Engineer: How does a small protein grip a surface that mixes oily side chains with charged ones, spread over helices and strands? The target is the GIY-YIG domain of UvrABC system protein C from Staphylococcus epidermidis.

Its sequence is: LEPGCYLMKDRNDQVIYVGKAKRLRNRLRSYFTGAHDAKTTRLVGEIRNFEFIVTSSETESLLLELNLIKQYQPRYNI

The starting minibinder is: MSKEARRLQREIDKKIKQFDEAWDEAERLLGEDGKEQKEEAGGAPMYLVRDSAETLRVFQRILRLFREIDRLLRELAAQ

Co-folded model of the target and the binder:
Amino acid sequence: LEPGCYLMKDRNDQVIYVGKAKRLRNRLRSYFTGAHDAKTTRLVGEIRNFEFIVTSSETESLLLELNLIKQYQPRYNI
Amino acid sequence: MSKEARRLQREIDKKIKQFDEAWDEAERLLGEDGKEQKEEAGGAPMYLVRDSAETLRVFQRILRLFREIDRLLRELAAQ
């Protein structure tokens, strides 16, 4: 798996979640076994599109993720 | 555990396996798609943006499976 970040977008092309693929996968997977977090259900219901930005290293992907979160203030990140 | 609860649990387990398989497929597609697209701009960092119709369809399946599993989990909890 290459380093990089997902930008998940809603129907208005607004960025609503930024993160690495494994982080989103783990969030959805843990929903099945833990507390059924309503924010996760709403995130899934709002996703309509995505972009994935590849970086040259894991370090760059972490910096990109932080910068994108600051830039977009996505409402489903925390 | 009731017979209905056991049936629901088996169906949930089956759907979770399908969910995991769909995620594996999405990750494979992103590896393939990324190799074809490069941004060429004078001196700008080279970030590949990956969004393909096939990968989007697989993500839409992942999201559909999530909702189905959520529904089944709620049914199981009502047992």
């Amino acid at each position: 798996l290459e380093p990089g970040c997902y930008l998940m977008k809603d129907r208005n092309d607004q960025v609503i979640y930024v993160g690495k693929a494994k982080r989103l996968r783990n969030r959805l997977r843990s929903y099945f076994t833990g507390a059924h977090d309503a924010k996760t259900t709403r995130l899934v219901g709002e996703i309509r599109n995505f972009e994935f930005i590849v970086t040259s290293s894991e370090t760059e992907s972490l910096l990109l993720e932080l910068n994108l979160i600051k830039q977009y203030q996505p409402r489903y990140n925390i | 555990m009731s017979k209905e609860a056991r049936r629901l649990q088996r169906e949930i387990d089956k759907k979770i396996k399908q969910f995991d398989e769909a995620w594996d497929e999405a990750e494979r597609l992103l590896g393939e798609d990324g190799k074809e697209q490069k941004e060429e701009a004078g001196g700008a960092p080279m970030y590949l943006v990956r969004d393909s119709a096939e990968t989007l369809r697989v993500f839409q399946r992942i999201l559909r499976l999530f909702r189905e599993i959520d529904r089944l989990l709620r049914e199981l909890a009502a047992q």

Analyst: It has to cover nonpolar surface without leaving buried polar groups unpaired. All the contacts and outcomes here come from computer-predicted structures assessed at the interface, and none is measured. Each mutant is built on, and compared with, the best design so far, called the template.

Engineer: What does F19Y do in the binder's first helix?

Analyst: It is predicted to impair binding. Binder Phe19 lies against target Leu28, Arg29 and Phe32, and tyrosine loses the contact with Leu28. Its hydroxyl may be awkward to fit into this largely nonpolar spot.

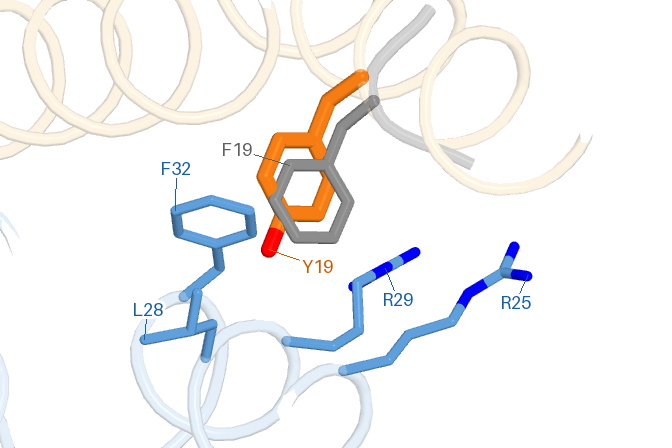
F19Y, with the old side chain in gray, the new one in orange, and target Arg25, Leu28, Arg29 and Phe32 in blue. Throughout, dashed lines are the polar contacts of just the one model drawn; the text goes by what most predictions agree on, which may be fewer bonds.

Engineer: And R50Y, in a binder loop?

Analyst: Computed binding is about the same, so the template stays. Binder Arg50 only grazes target Glu51, and tyrosine finds no lasting partner. There seems to be little to lose at this position.

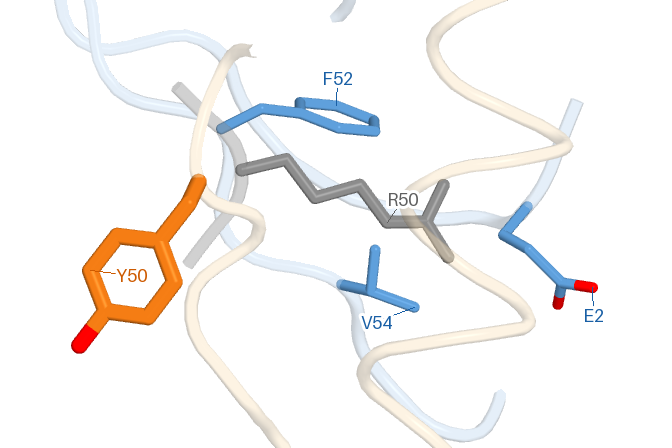
R50Y, shown with target Glu2, Phe52 and Val54.

Engineer: What about I16L together with D20E, both in the first helix?

Analyst: The calculation slightly disfavors the pair. Leucine touches target Phe32 as isoleucine does. Glutamate keeps the aspartate's backbone hydrogen bond to target Arg25 and its salt bridges with Arg25 and Arg29. Nearby, however, binder Phe19 loses target Arg29. Altered shape or reach may disturb the fit even with the chemistry conserved, though neither mutation can be singled out.

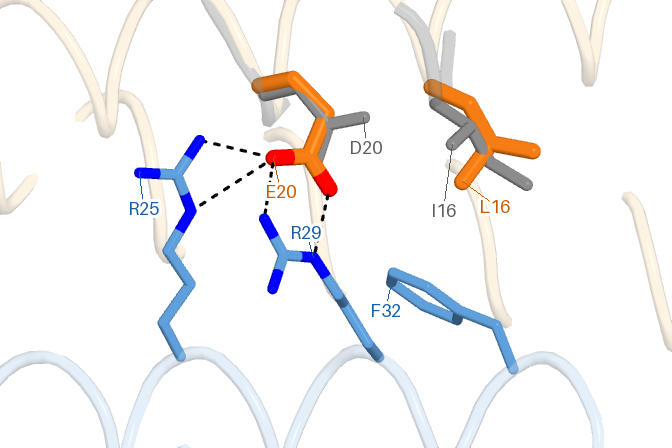
I16L and D20E, shown with target Arg25, Arg29 and Phe32.

Engineer: How does D20Q with W23I fare, on the same helix?

Analyst: Computed binding goes down sharply. In the template, binder Asp20 pairs with the target arginines and binder Trp23 rests on target Leu24 and Arg25. The mutant cannot be placed reliably, so its contacts are unknown. Removing a charge and a large ring together plausibly undermines this patch.

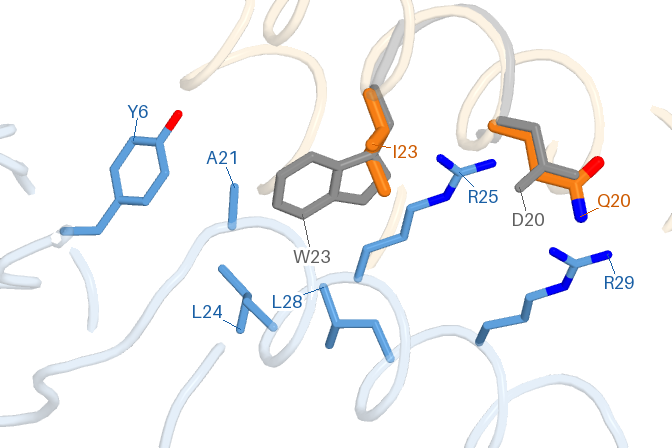
D20Q and W23I, shown with target Tyr6, Ala21, Leu24, Arg25, Leu28 and Arg29.

Engineer: What happens with L73E in the second helix?

Analyst: This mutant is less likely to bind, by the model. Binder Leu73 leans on target Phe32. Glutamate still touches that ring and adds a hydrogen bond to target His36. That bond may not repay the cost of putting a charge beside a nonpolar ring, at least in this template.

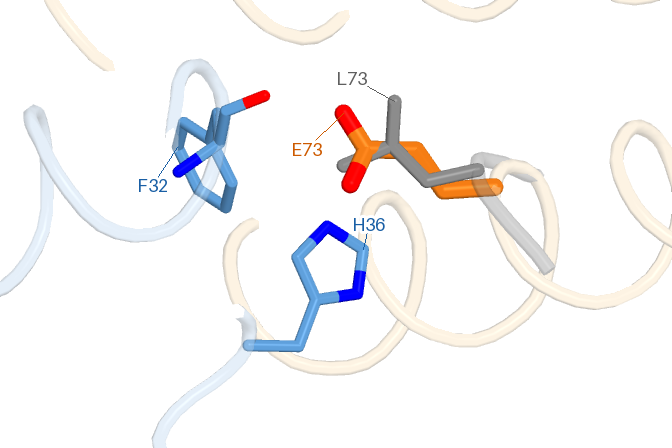
L73E, shown with target Phe32 and His36.

Engineer: And G31A, in the first helix?

Analyst: It is predicted to improve binding, and the mutant becomes the template. Binder Gly31 has no stable target contact, while alanine just brushes target Leu1. Elsewhere, binder Pro45 gains a backbone hydrogen bond with target Ser56, and binder Met46 and Val49 meet target Ile53 and Phe52, respectively. Alanine suits a helix better than glycine does, so the benefit may be indirect.

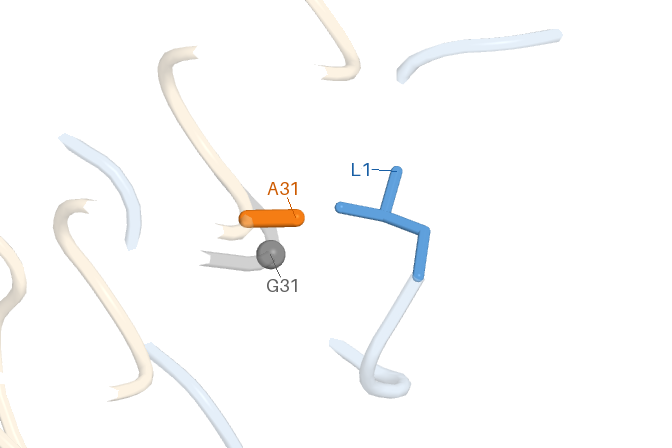
G31A, shown with target Leu1.

Engineer: What about W23I combined with Y47L, in the binder's strand?

Analyst: The calculation strongly disfavors it. Binder Trp23 now covers target Leu24, Arg25 and Leu28, but isoleucine reaches only Arg25, and binder Asp20 loses its bonds to that arginine. Binder Tyr47 touches target Val54 and shares a backbone hydrogen bond with it, whereas leucine contacts target Ile53 instead. Both patches change, so the cost cannot be divided between them.

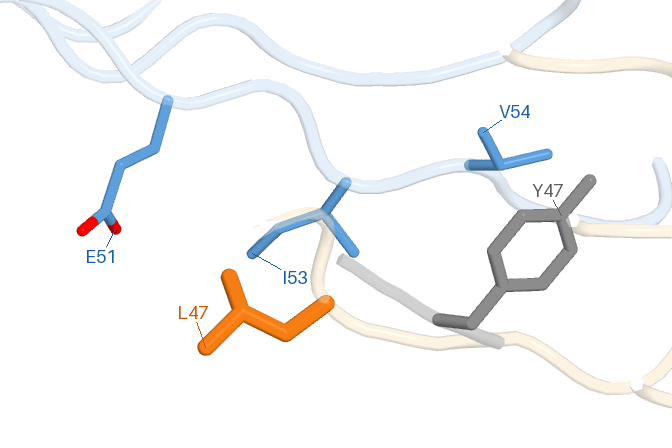
Y47L, shown with target Glu51, Ile53 and Val54.

Engineer: What does Y47V do on its own?

Analyst: Computed binding hardly moves, and the template keeps tyrosine. Valine gives up the packing against target Val54 but preserves the backbone hydrogen bond. Valine is well suited to strands, and the result suggests that backbone pairing matters more here than the ring.

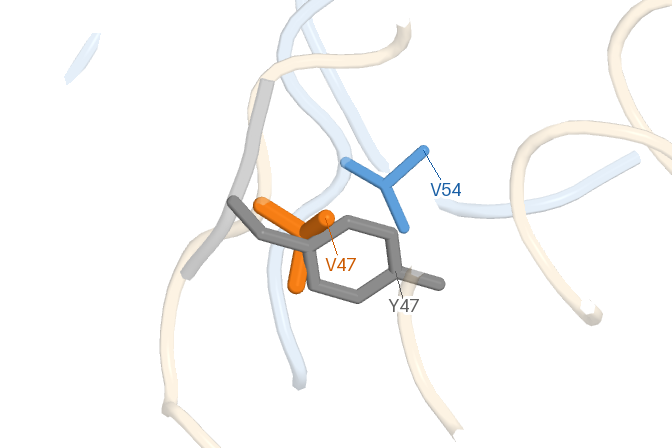
Y47V, shown with target Val54.

Engineer: And W23D on its own?

Analyst: It is predicted to impair binding severely. Aspartate forms salt bridges with target Arg25 and Arg29, but abandons target Leu24 and Leu28, which tryptophan covers. Binder Asp20 also loses its hold on Arg25. New charge pairs apparently cannot replace a broad nonpolar surface, a reading that also fits the mutants carrying the smaller isoleucine.

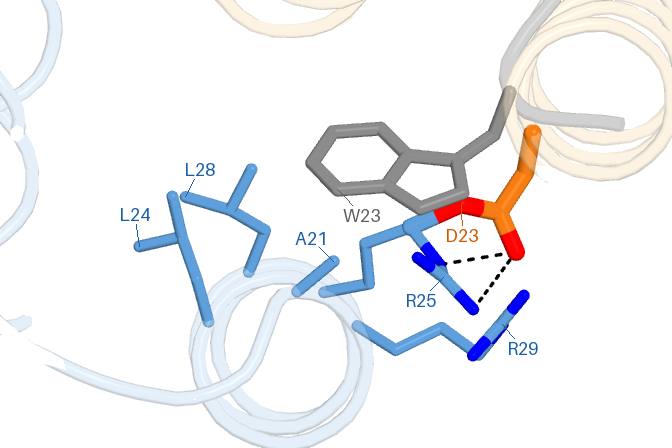
W23D, shown with target Ala21, Leu24, Arg25, Leu28 and Arg29.

Engineer: How about V49H, in the loop after the binder's strand?

Analyst: The calculation is indifferent, so valine stays. Both residues touch target Phe52 and hydrogen-bond to it backbone to backbone, and histidine also reaches target Val54. A main-chain bond is available to either residue, which may explain the tolerance.

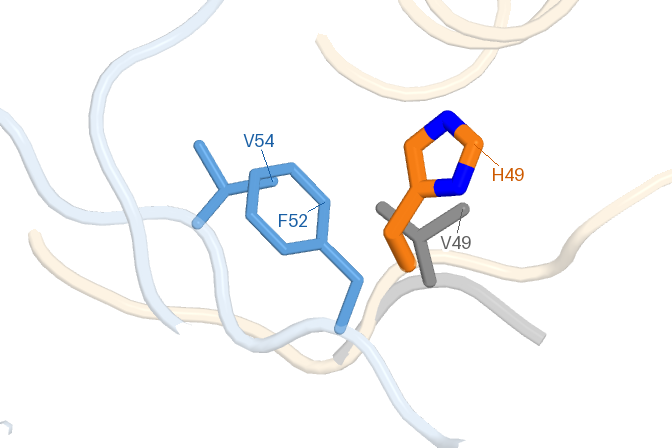
V49H, shown with target Phe52 and Val54.

Engineer: What does L73E do now that the template carries Ala31?

Analyst: This time predicted binding is essentially unchanged, and leucine is retained. Where leucine sits against target Phe32, glutamate only skims Phe32 and His36. The contacts do not clearly explain why the earlier penalty disappears.

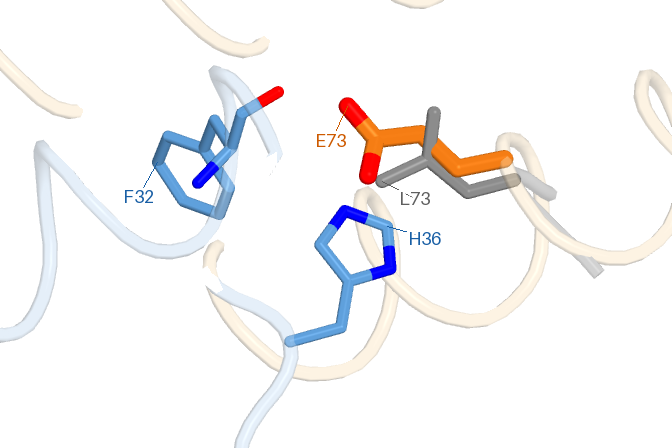
L73E, shown with target Phe32 and His36.

Engineer: And F66Y, also in the second helix?

Analyst: Computed binding goes down. Binder Phe66 nestles among target Leu28, Tyr31, Phe32, Thr40 and Val44. Tyrosine trades Thr40 for target Thr41, to which it hydrogen-bonds, while binder Leu73 loses target Phe32. Accommodating the hydroxyl probably costs more than its bond returns.

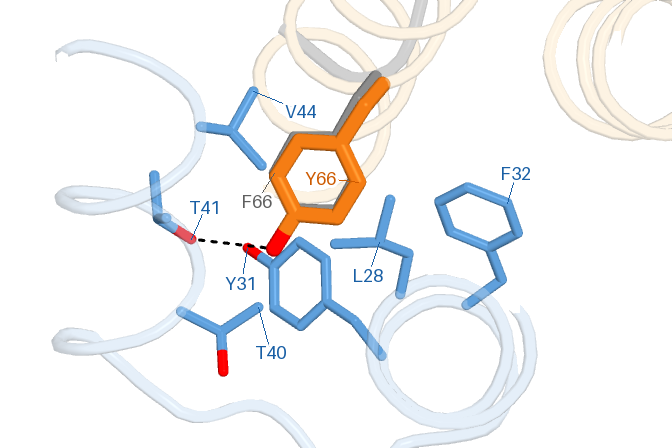
F66Y, shown with target Leu28, Tyr31, Phe32, Thr40, Thr41 and Val44.

Engineer: What about A26H in the first helix with L56W in the second?

Analyst: The pair is slightly favored by the calculation, and both mutations enter the template. Binder Ala26 has no regular partner, but histidine hydrogen-bonds to target Tyr6 and touches target Phe50. Binder Leu56 only grazes target Arg48, Asn49 and Phe50, whereas tryptophan settles against them and target Ile47. The larger side chains seem to close gaps, though either could be responsible for the small gain.

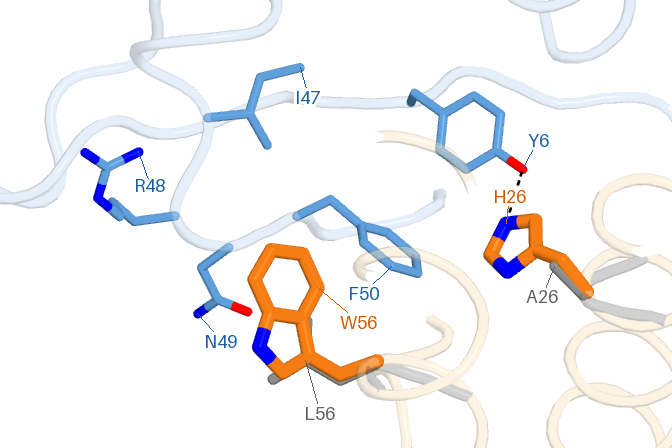
A26H and L56W, shown with target Tyr6, Ile47, Arg48, Asn49 and Phe50.

Engineer: How does G34A fare, in the first helix?

Analyst: The mutant is more likely to bind, by the model, and takes over as the template. Glycine makes no steady contact, and alanine lightly meets target Glu2 and Val54. Binder Ala31 also comes to rest on target Leu1, while binder Trp56 loses target Ile47. With so little added contact, a steadier helix is a plausible cause.

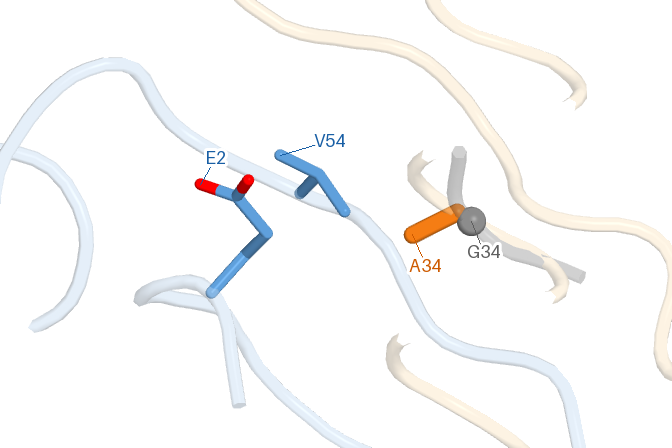
G34A, shown with target Glu2 and Val54.

Engineer: What happens with A31G, which restores the earlier glycine?

Analyst: Computed binding stays level, and the template keeps alanine. The contact with target Leu1 simply becomes fainter. Alanine at binder position 31 thus matters less in this setting, perhaps because binder Ala34 now supports the same stretch of helix.

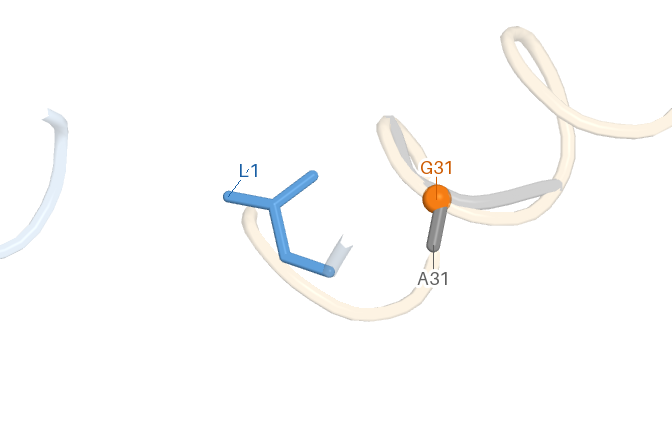
A31G, shown with target Leu1.

Engineer: And F19W?

Analyst: It is neither favored nor disfavored by the calculation, so phenylalanine remains. Tryptophan keeps the contacts with target Leu28, Arg29 and Phe32 and adds Arg25. Since a larger ring fits, tyrosine's penalty more likely reflects its hydroxyl or the lost Leu28 contact than its size.

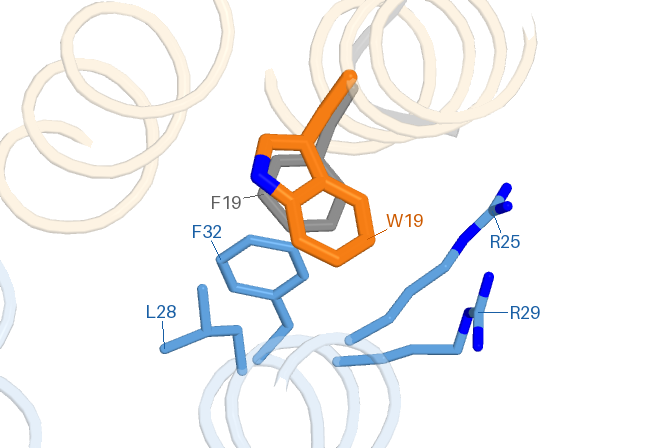
F19W, shown with target Arg25, Leu28, Arg29 and Phe32.

Engineer: What about D20Q paired with I69M in the second helix?

Analyst: That mutant is far less likely to bind, by the model. Glutamine keeps the backbone hydrogen bond to target Arg25 but loses the salt bridge with target Arg29. Methionine touches target Phe32 as isoleucine does, yet binder Ile16 and Phe19 both lose that ring. The missing charge is a reasonable suspect, but D20Q never appears alone.

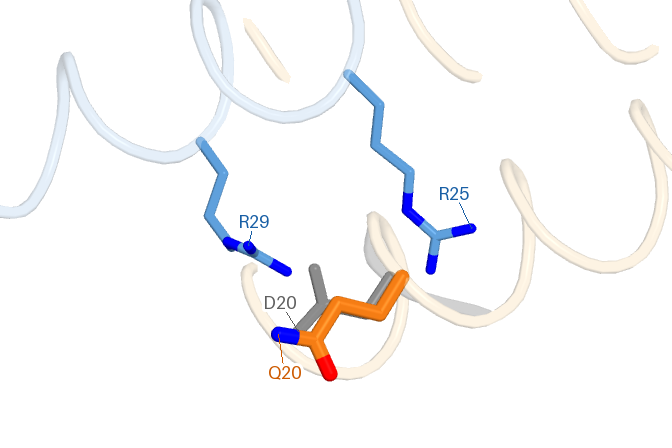
D20Q, shown with target Arg25 and Arg29.

Engineer: Which design comes out best overall?

Analyst: The template carrying A26H, G31A, G34A and L56W. The calculation favors it by a wide margin over the start, and its interface is predicted with confidence.

Its sequence is: MSKEARRLQREIDKKIKQFDEAWDEHERLLAEDAKEQKEEAGGAPMYLVRDSAETWRVFQRILRLFREIDRLLRELAAQ

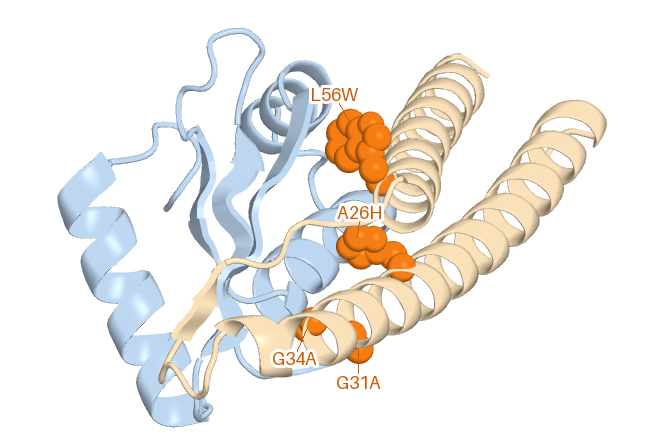
The whole final complex, with the target in pale blue, the binder in pale orange and the side chains that differ from the start as orange spheres.

Engineer: So what does this target want from a binder?

Analyst: The predictions favor large nonpolar rings at binder positions 19, 23 and 66, covering the target's helical face around Leu24, Leu28 and Phe32, with binder Ile16, Ile69 and Leu73 surrounding Phe32. Alongside, acidic binder residues at 20, 24 and 27 meet target Arg25 and Arg29. Binder positions 45, 47 and 49 pair through their backbones with target Ser56, Val54 and Phe52, with some freedom of side chain at 47 and 49.

They also favor alanine over glycine at binder position 34 and, depending on context, at 31, and slightly favor binder His26 with Trp56 near target Phe50. They argue against tyrosine at binder position 19 or 66 and against a small side chain at 23, and suggest caution about neutralizing binder Asp20. On this surface, a new polar bond is not predicted to make up for lost nonpolar packing.